Engineer: A tryptophan stands out among the leucines and valines of this mostly helical site on protein GrpE, from the Parcubacteria group. We start from a 94-residue minibinder with two helices.

Target: MLHSSEIHSISKASEYLSGWQRAQADLDNYRRRVHQEQHQQNAQVKRRLIYDLMPLIDNFRAITIHLPADLKDNVWAQGVLHVARQLEQLLHQYEVVPINESGQPFNPILHEAVATVKDDAVSSGSVVEVMQTGYRIGDQVIRPAKVKVAK

Starting binder: GRRRRRREEEERRERLEKLMKELLETQEALIEAVKMVFDLLEDSDDGGNRVDLEEIELLLDAIKRYRIKINKLAIEIIELAKEIEEERRRRRRR

The predicted pose of the binder on its target:
Amino acid sequence: MLHSSEIHSISKASEYLSGWQRAQADLDNYRRRVHQEQHQQNAQVKRRLIYDLMPLIDNFRAITIHLPADLKDNVWAQGVLHVARQLEQLLHQYEVVPINESGQPFNPILHEAVATVKDDAVSSGSVVEVMQTGYRIGDQVIRPAKVKVAK
Amino acid sequence: GRRRRRREEEERRERLEKLMKELLETQEALIEAVKMVFDLLEDSDDGGNRVDLEEIELLLDAIKRYRIKINKLAIEIIELAKEIEEERRRRRRR
């Protein structure tokens, strides 16, 4: 049978253990919050980097689209297009995904409608043409695609 | 004459080669700077060193300069390539 002094000592040890466990939990929660904040800040730097690179990609796409057919076999023009493809592959390696498909329903999260056109070949409300490629990382849209939508 | 046009054509091709070399070198520098940014962020995410915001800003500034230079070089290369193809067409018409 425990003496009154021994019961008091066991109660104090129990309080001490509870305080230690709470301090450990608080520290773990703090560490988790700091890591989450660092991940969010790092994600913002990545988004800023991609946003700063988009004008370069836009210009390369404009060159590709407007390249005269008689330059298809020109070695220097093909070199420029190769440089453009390498940059896009680099961005893809870092999980940057283009938003550039047509034929699917308009989605205001992914798309910005810049024109409405009549096109009997596609369903009303579908993307007819992508005018400016958008970009996303996972579910985070960095820039929506600018599209023409069917009436 | 004919010899003068041939020299002019070779001069354009030599300029294209110089511009293309500069484009590739600038692209390699851009890619390296981009990788350095991602590497710094990955190290921070793995519990390594804290992100040096000054180093990040310096890299982002360099990337912007490389972007501008790459754009200028690409346009210049395409324009010069168009001149060569137009001269080839003129010679075939004769």
């Amino acid at each position: 049978m425990l003496h009154s002094s021994e019961i008091h000592s066991i109660s104090k040890a129990s309080e001490y253990l509870s305080g230690w466990q709470r301090a450990q939990a608080d520290l773990d929660n703090y560490r988790r919050r700091v890591h989450q904040e660092q991940h969010q800040q790092n994600a913002q730097v990545k988004r800023r980097l991609i946003y700063d690179l988009m004008p370069l990609i836009d210009n390369f796409r404009a060159i590709t689209i407007h390249l005269p057919a008689d330059l298809k076999d020109n070695v220097w023009a093909q070199g420029v297009l190769h440089v453009a493809r390498q940059l896009e592959q680099l961005l893809h390696q870092y999980e940057v995904v283009p938003i550039n498909e047509s034929g699917q329903p308009f989605n205001p999260i992914l798309h910005e409608a810049v024109a409405t056109v009549k096109d009997d070949a596609v369903s009303s409300g579908s993307v007819v043409e992508v005018m400016q490629t958008g970009y996303r990382i996972g579910d985070q849209v960095i820039r929506p695609a600018k599209v023409k939508v069917a009436k | 004459g004919r010899r003068r046009r041939r020299r002019e054509e070779e001069e354009r091709r030599e300029r294209l080669e110089k511009l293309m070399k500069e484009l590739l070198e600038t692209q390699e520098a851009l890619i390296e700077a981009v990788k350095m940014v991602f590497d710094l962020l990955e190290d921070s995410d793995d519990g390594g060193n804290r992100v040096d915001l000054e180093e990040i800003e310096l890299l982002l500034d360099a990337i912007k300069r490389y972007r501008i230079k790459i754009n200028k070089l690409a346009i210049e290369i395409i324009e010069l390539a168009k001149e060569i193809e137009e001269e080839r067409r003129r010679r075939r018409r004769r």

Analyst: Every structure and binding effect here is a computational prediction, never a measurement. Each step alters the running best binder, and only improvements carry forward.

Engineer: Is D45K, at the end of the binder's first helix, likely to strengthen binding?

Analyst: No, it is predicted to be neutral. The aspartate hydrogen-bonds to target H39 and N42, while lysine only grazes N42. Those bonds appear dispensable.

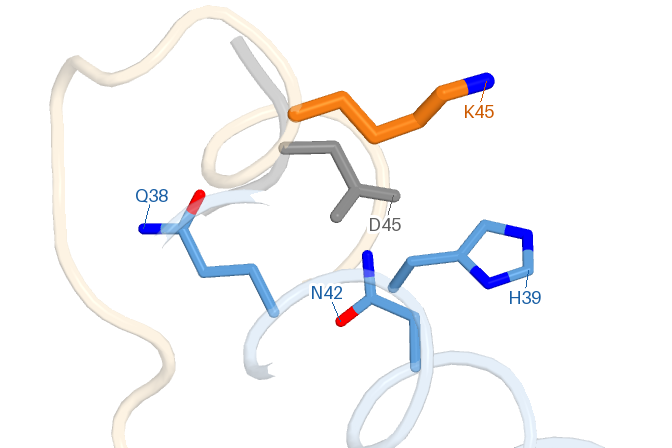
D45K beside target Q38, H39 and N42, with the old side chain gray, the new one orange and target residues blue. These views use one predicted model apiece and draw its polar contacts as dashes; the discussion ignores those that don't recur across predictions.

Engineer: Is E17R, early in that helix, an improvement or a regression?

Analyst: Neither; it is predicted to perform on par. Both side chains lie against the target's tryptophan, W76, which seems indifferent to the charge reversal.

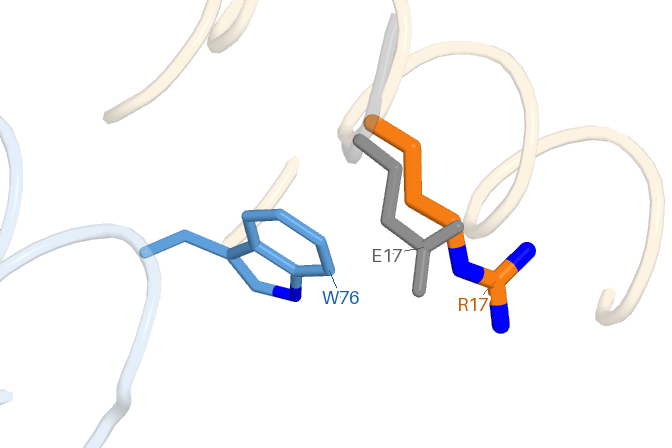
E17R beside target W76.

Engineer: Which direction does affinity move with E85K, in the second helix?

Analyst: Nowhere, in the prediction. Glutamate touches target L71 and hydrogen-bonds to N74. Lysine instead bonds to the backbone of target I65 and H66 and rests against H66 and P68, apparently an even trade.

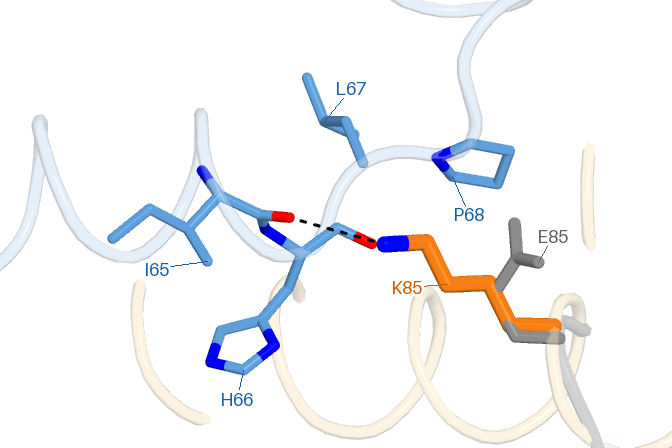
E85K near target I65, H66, L67 and P68, with the old binder laid onto the new pose.

Engineer: And which way does binding move with V34A+A74K+R89I, across both helices?

Analyst: Predicted binding stays flat. Alanine gives up most of valine's packing on target L49 and L90, and I89 loses the salt bridge to target D70. K74 reaches further than alanine, bonding to target N59 and touching I63, so gains may offset losses.

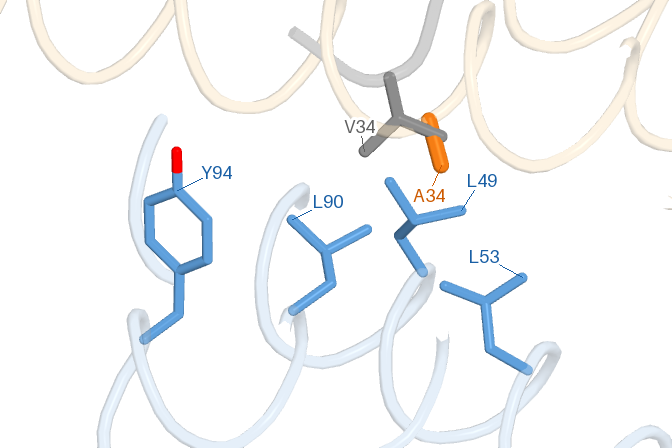
V34A among target L49, L53, L90 and Y94.

Engineer: Does D45E+I78E+E85P weaken binding?

Analyst: Yes, it is predicted to. E45 keeps the bond to target N42 but loses H39. In the second helix, E78 exchanges nonpolar contact with target I63, A77 and V80 for a bond to H66, and P85 has no lasting contact. Lost packing or a proline-disrupted helix could be responsible.

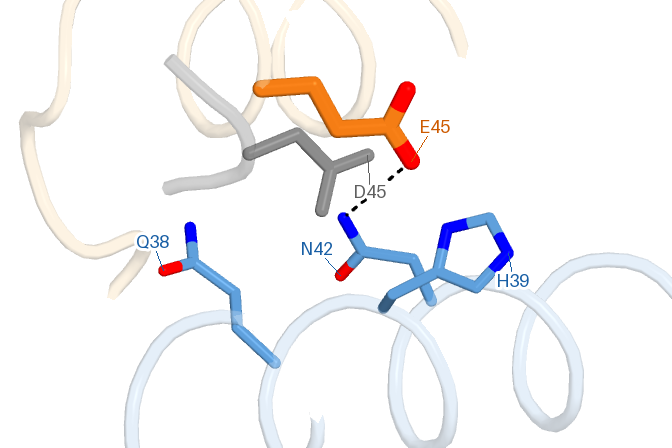
D45E near target Q38, H39 and N42.

Engineer: Is L41M, late in the first helix, likely to strengthen binding?

Analyst: No, it probably weakens it, by the prediction. Methionine covers target N42, V45 and K46 just as leucine does. A backbone hydrogen bond to N42 disappears and distant contacts shift, but none of that clearly explains the drop.

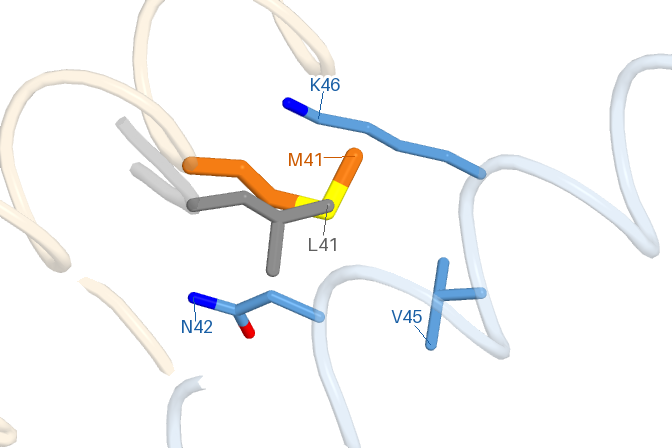
L41M against target N42, V45 and K46.

Engineer: Is K35L+R50K+R67Q an improvement or a regression?

Analyst: A large predicted regression, though the local contacts hardly change. L35 still touches target L90, the loop's K50 still only brushes target Q38, and Q67 keeps arginine's bond to the target D52 backbone and its contact with L56. Removing a positive charge beside that aspartate may hurt, but the substitutions cannot be separated.

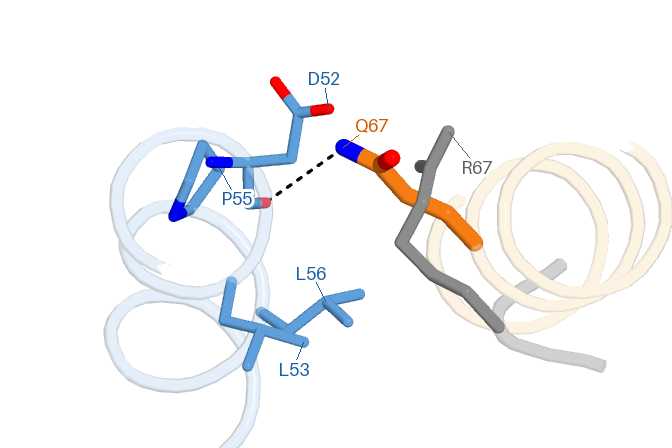
R67Q near target D52, L53, P55 and L56.

Engineer: Where does affinity go with L41N+A74F+I78Y?

Analyst: The computed affinity stays put. Where alanine scarcely reaches, F74 packs against target F60, I63, V80 and V83. Y78 leaves isoleucine's patch for target P68 and L71, and N41 keeps the backbone bond to target N42 but sheds leucine's packing. These changes may cancel.

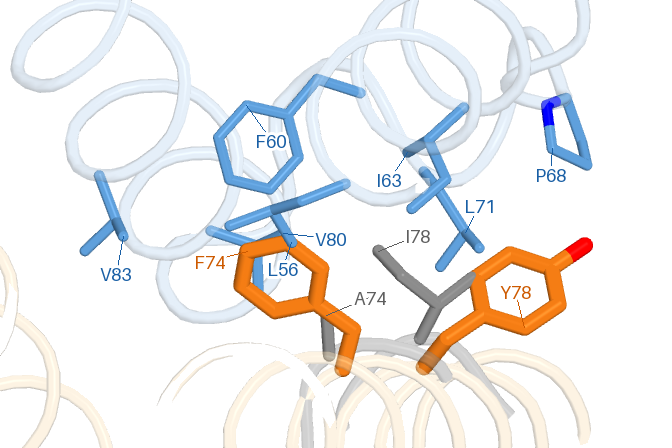
A74F and I78Y among target L56, F60, I63, P68, L71, V80 and V83.

Engineer: Which direction does binding move with L30Y, midway along the first helix?

Analyst: Upward, in the prediction, so this becomes the running best. Leucine touches target L53, while tyrosine spans both L53 and L56. Its broad ring plausibly covers this nonpolar surface better. Other contacts rearrange too, with binder L23 meeting target F60 and binder V34 leaving L49.

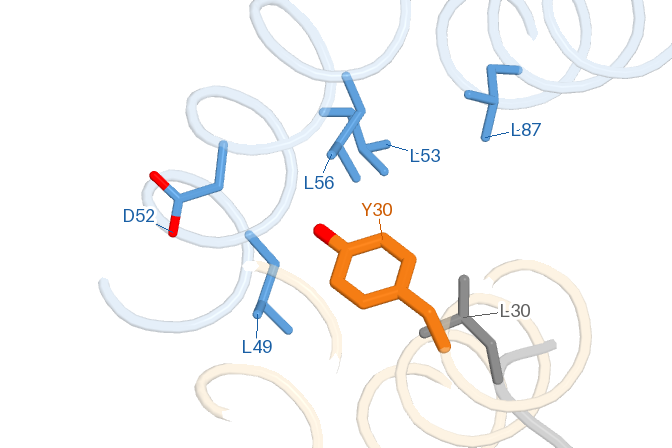
L30Y among target L49, D52, L53, L56 and L87.

Engineer: Does M20I+L24F+V37G, all in the first helix, weaken binding?

Analyst: Yes, the predicted loss is large. I20 keeps target W76 and A77 but loses L67. F24 keeps target W76 and G79 but loses V80, and G37 all but releases target L49. Packing thins in separate places, and glycine may also loosen the helix.

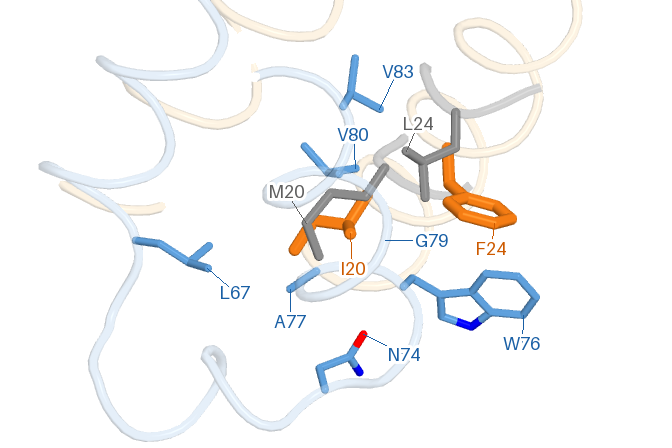
M20I and L24F near target L67, W76, A77, G79, V80 and V83.

Engineer: Is M20G+I31M+E85K likely to strengthen binding?

Analyst: Yes, the prediction says so, and all three join Y30 in the running best. G20 surrenders nearly all of methionine's contact, while binder L16 and I77 settle against target W76. M31 only skims target L87, where isoleucine packs. K85 adds to glutamate's contact with target P68 by bonding to the I65 and H66 backbone, whose carbonyls suit an amine. Yet E85K alone is neutral in the starting binder, so no single substitution gets the credit.

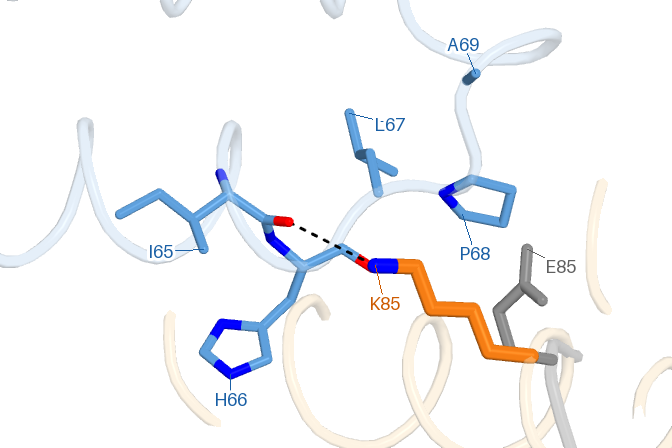
E85K beside target I65, H66, L67, P68 and A69.

Engineer: Is L24Q+F38L+I70T an improvement or a regression?

Analyst: A predicted regression. Q24 keeps target G79 but loses W76 and V80. L38 loses phenylalanine's reach to target I50, and T70, in the second helix, holds target L56 but loses F60. Smaller or more polar side chains probably cover these nonpolar patches less well.

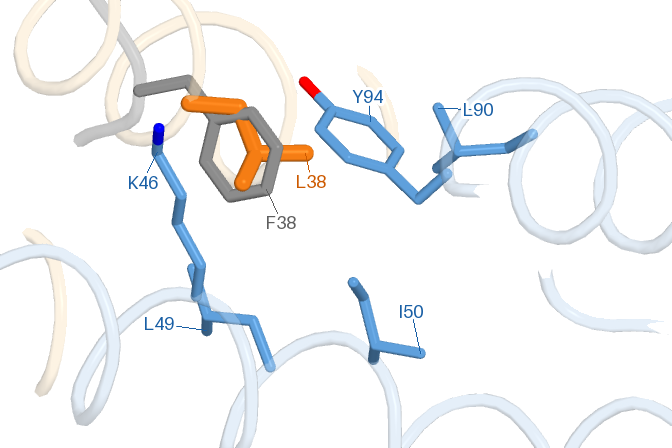
F38L among target K46, L49, I50, L90 and Y94.

Engineer: Which way does affinity move with E17D+L24V+L60M?

Analyst: Downward, as modelled, even though D17 adds hydrogen bonds to target N74 and W76, and M60, in the second helix, adds target V45 to its L49 contact. The shorter V24 keeps only target G79. Each replacement of binder L24 so far loses target V80 and accompanies a decline, which suggests leucine fits there, although none comes alone.

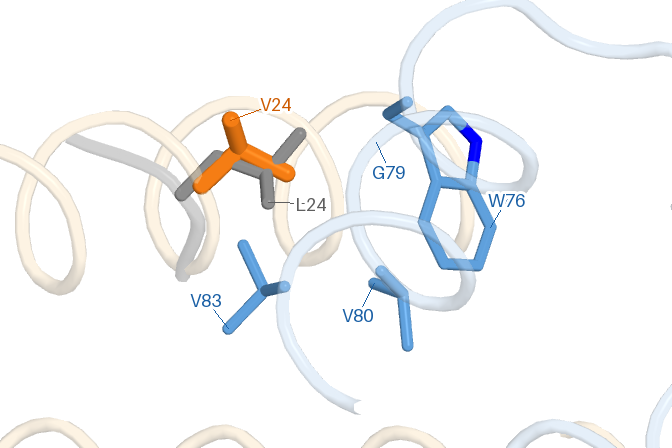
L24V near target W76, G79, V80 and V83.

Engineer: Which direction does binding move with F38L+D45N+I75R?

Analyst: Nowhere; the prediction stays flat. L38 keeps target K46 and Y94 but loses L49 and I50. N45 preserves the bonds to target H39 and N42, without aspartate's salt bridge to K46. Neither residue at binder position 75 keeps hold of the target. F38L therefore looks tolerable, pointing the earlier decline toward L24Q or I70T.

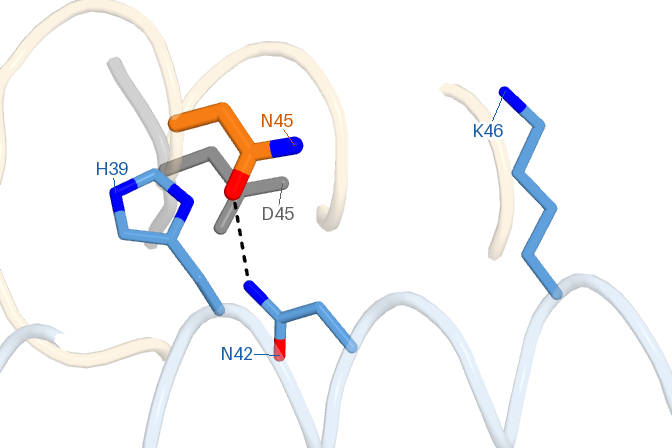
D45N beside target H39, N42 and K46.

Engineer: Does A81S, in the second helix, weaken binding?

Analyst: No, predicted binding looks unaffected. Alanine touches target H66 and L67, while serine keeps only H66. A small polar group seems acceptable beside that histidine.

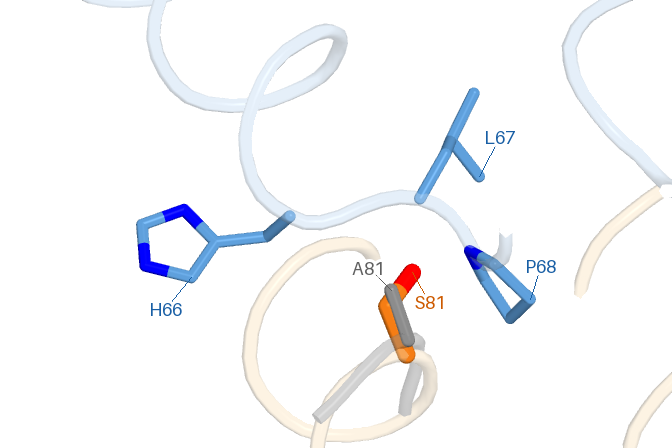
A81S near target H66, L67 and P68.

Engineer: Is V51Y, in the binder's loop, likely to strengthen binding?

Analyst: No, it is expected to be neutral. Valine hardly reaches target Q38, whereas tyrosine hydrogen-bonds to Q38 and N42. Such bonds may simply replace ones made with water.

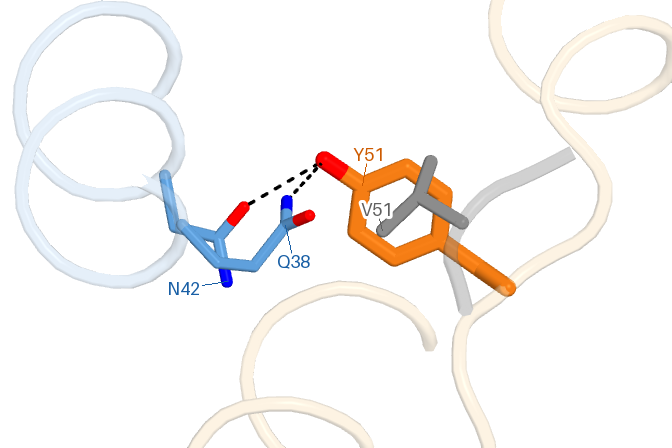
V51Y beside target Q38 and N42.

Engineer: Is L41Q an improvement or a regression?

Analyst: Neither; it is modelled as on par. Glutamine loses leucine's packing on target V45 and K46 but still touches N42 and bonds to its backbone. With asparagine also tolerated in combination, and methionine worse, this position does not seem to reward hydrophobicity as such.

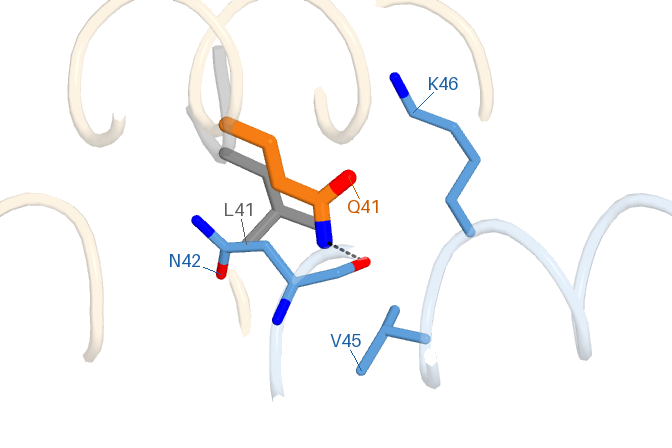
L41Q near target N42, V45 and K46.

Engineer: Where does affinity move with V37D+L60M+I70V?

Analyst: It is predicted to hold steady. D37 still touches target L49 despite its charge, and M60 shifts from L49 to target V45. V70 keeps both target L56 and F60. Threonine, similar in size, loses F60, so nonpolar character may matter more than length here.

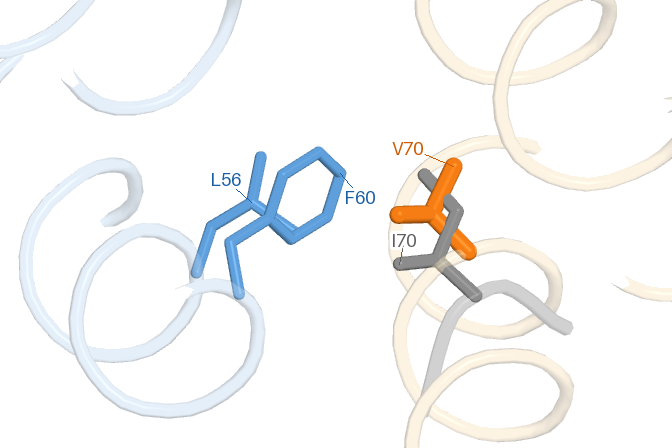
I70V against target L56 and F60.

Engineer: Which design comes out best overall?

Analyst: The one carrying M20G+L30Y+I31M+E85K. It is predicted to bind far better than the start, with a confidently modelled interface.

Final binder: GRRRRRREEEERRERLEKLGKELLETQEAYMEAVKMVFDLLEDSDDGGNRVDLEEIELLLDAIKRYRIKINKLAIEIIELAKEIKEERRRRRRR

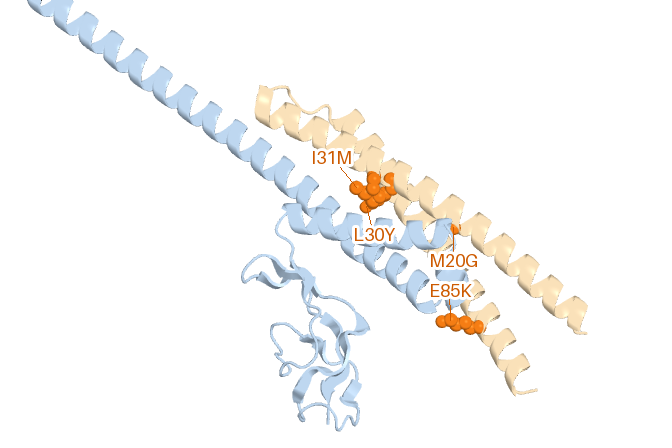
The final complex, with the target pale blue, the binder pale orange and side chains that differ from the start as orange spheres.

Engineer: So what does this target want from a binder?

Analyst: The predictions favor broad nonpolar coverage of its helices. The clearest case is tyrosine at binder position 30, across target L53 and L56. They also appear to favor leucine at 24 against target W76, G79 and V80, and isoleucine or valine at 70 against target L56 and F60. Binder F38 covers target L49, I50 and Y94, though leucine can serve, and I78 meets target A62, I63 and H66.

On the polar side, the best design pairs binder R67 with target D52, and binder K85 with the target backbone at I65 and H66, though neither is shown to help alone. Changing hydrogen bonds around target Q38, H39 and N42 makes little predicted difference.

The predictions argue against methionine at binder position 41. Less certainly, because these come in combinations, they discourage replacing L24 or R67, putting glutamate at 78, and placing glycine at 37 or proline at 85.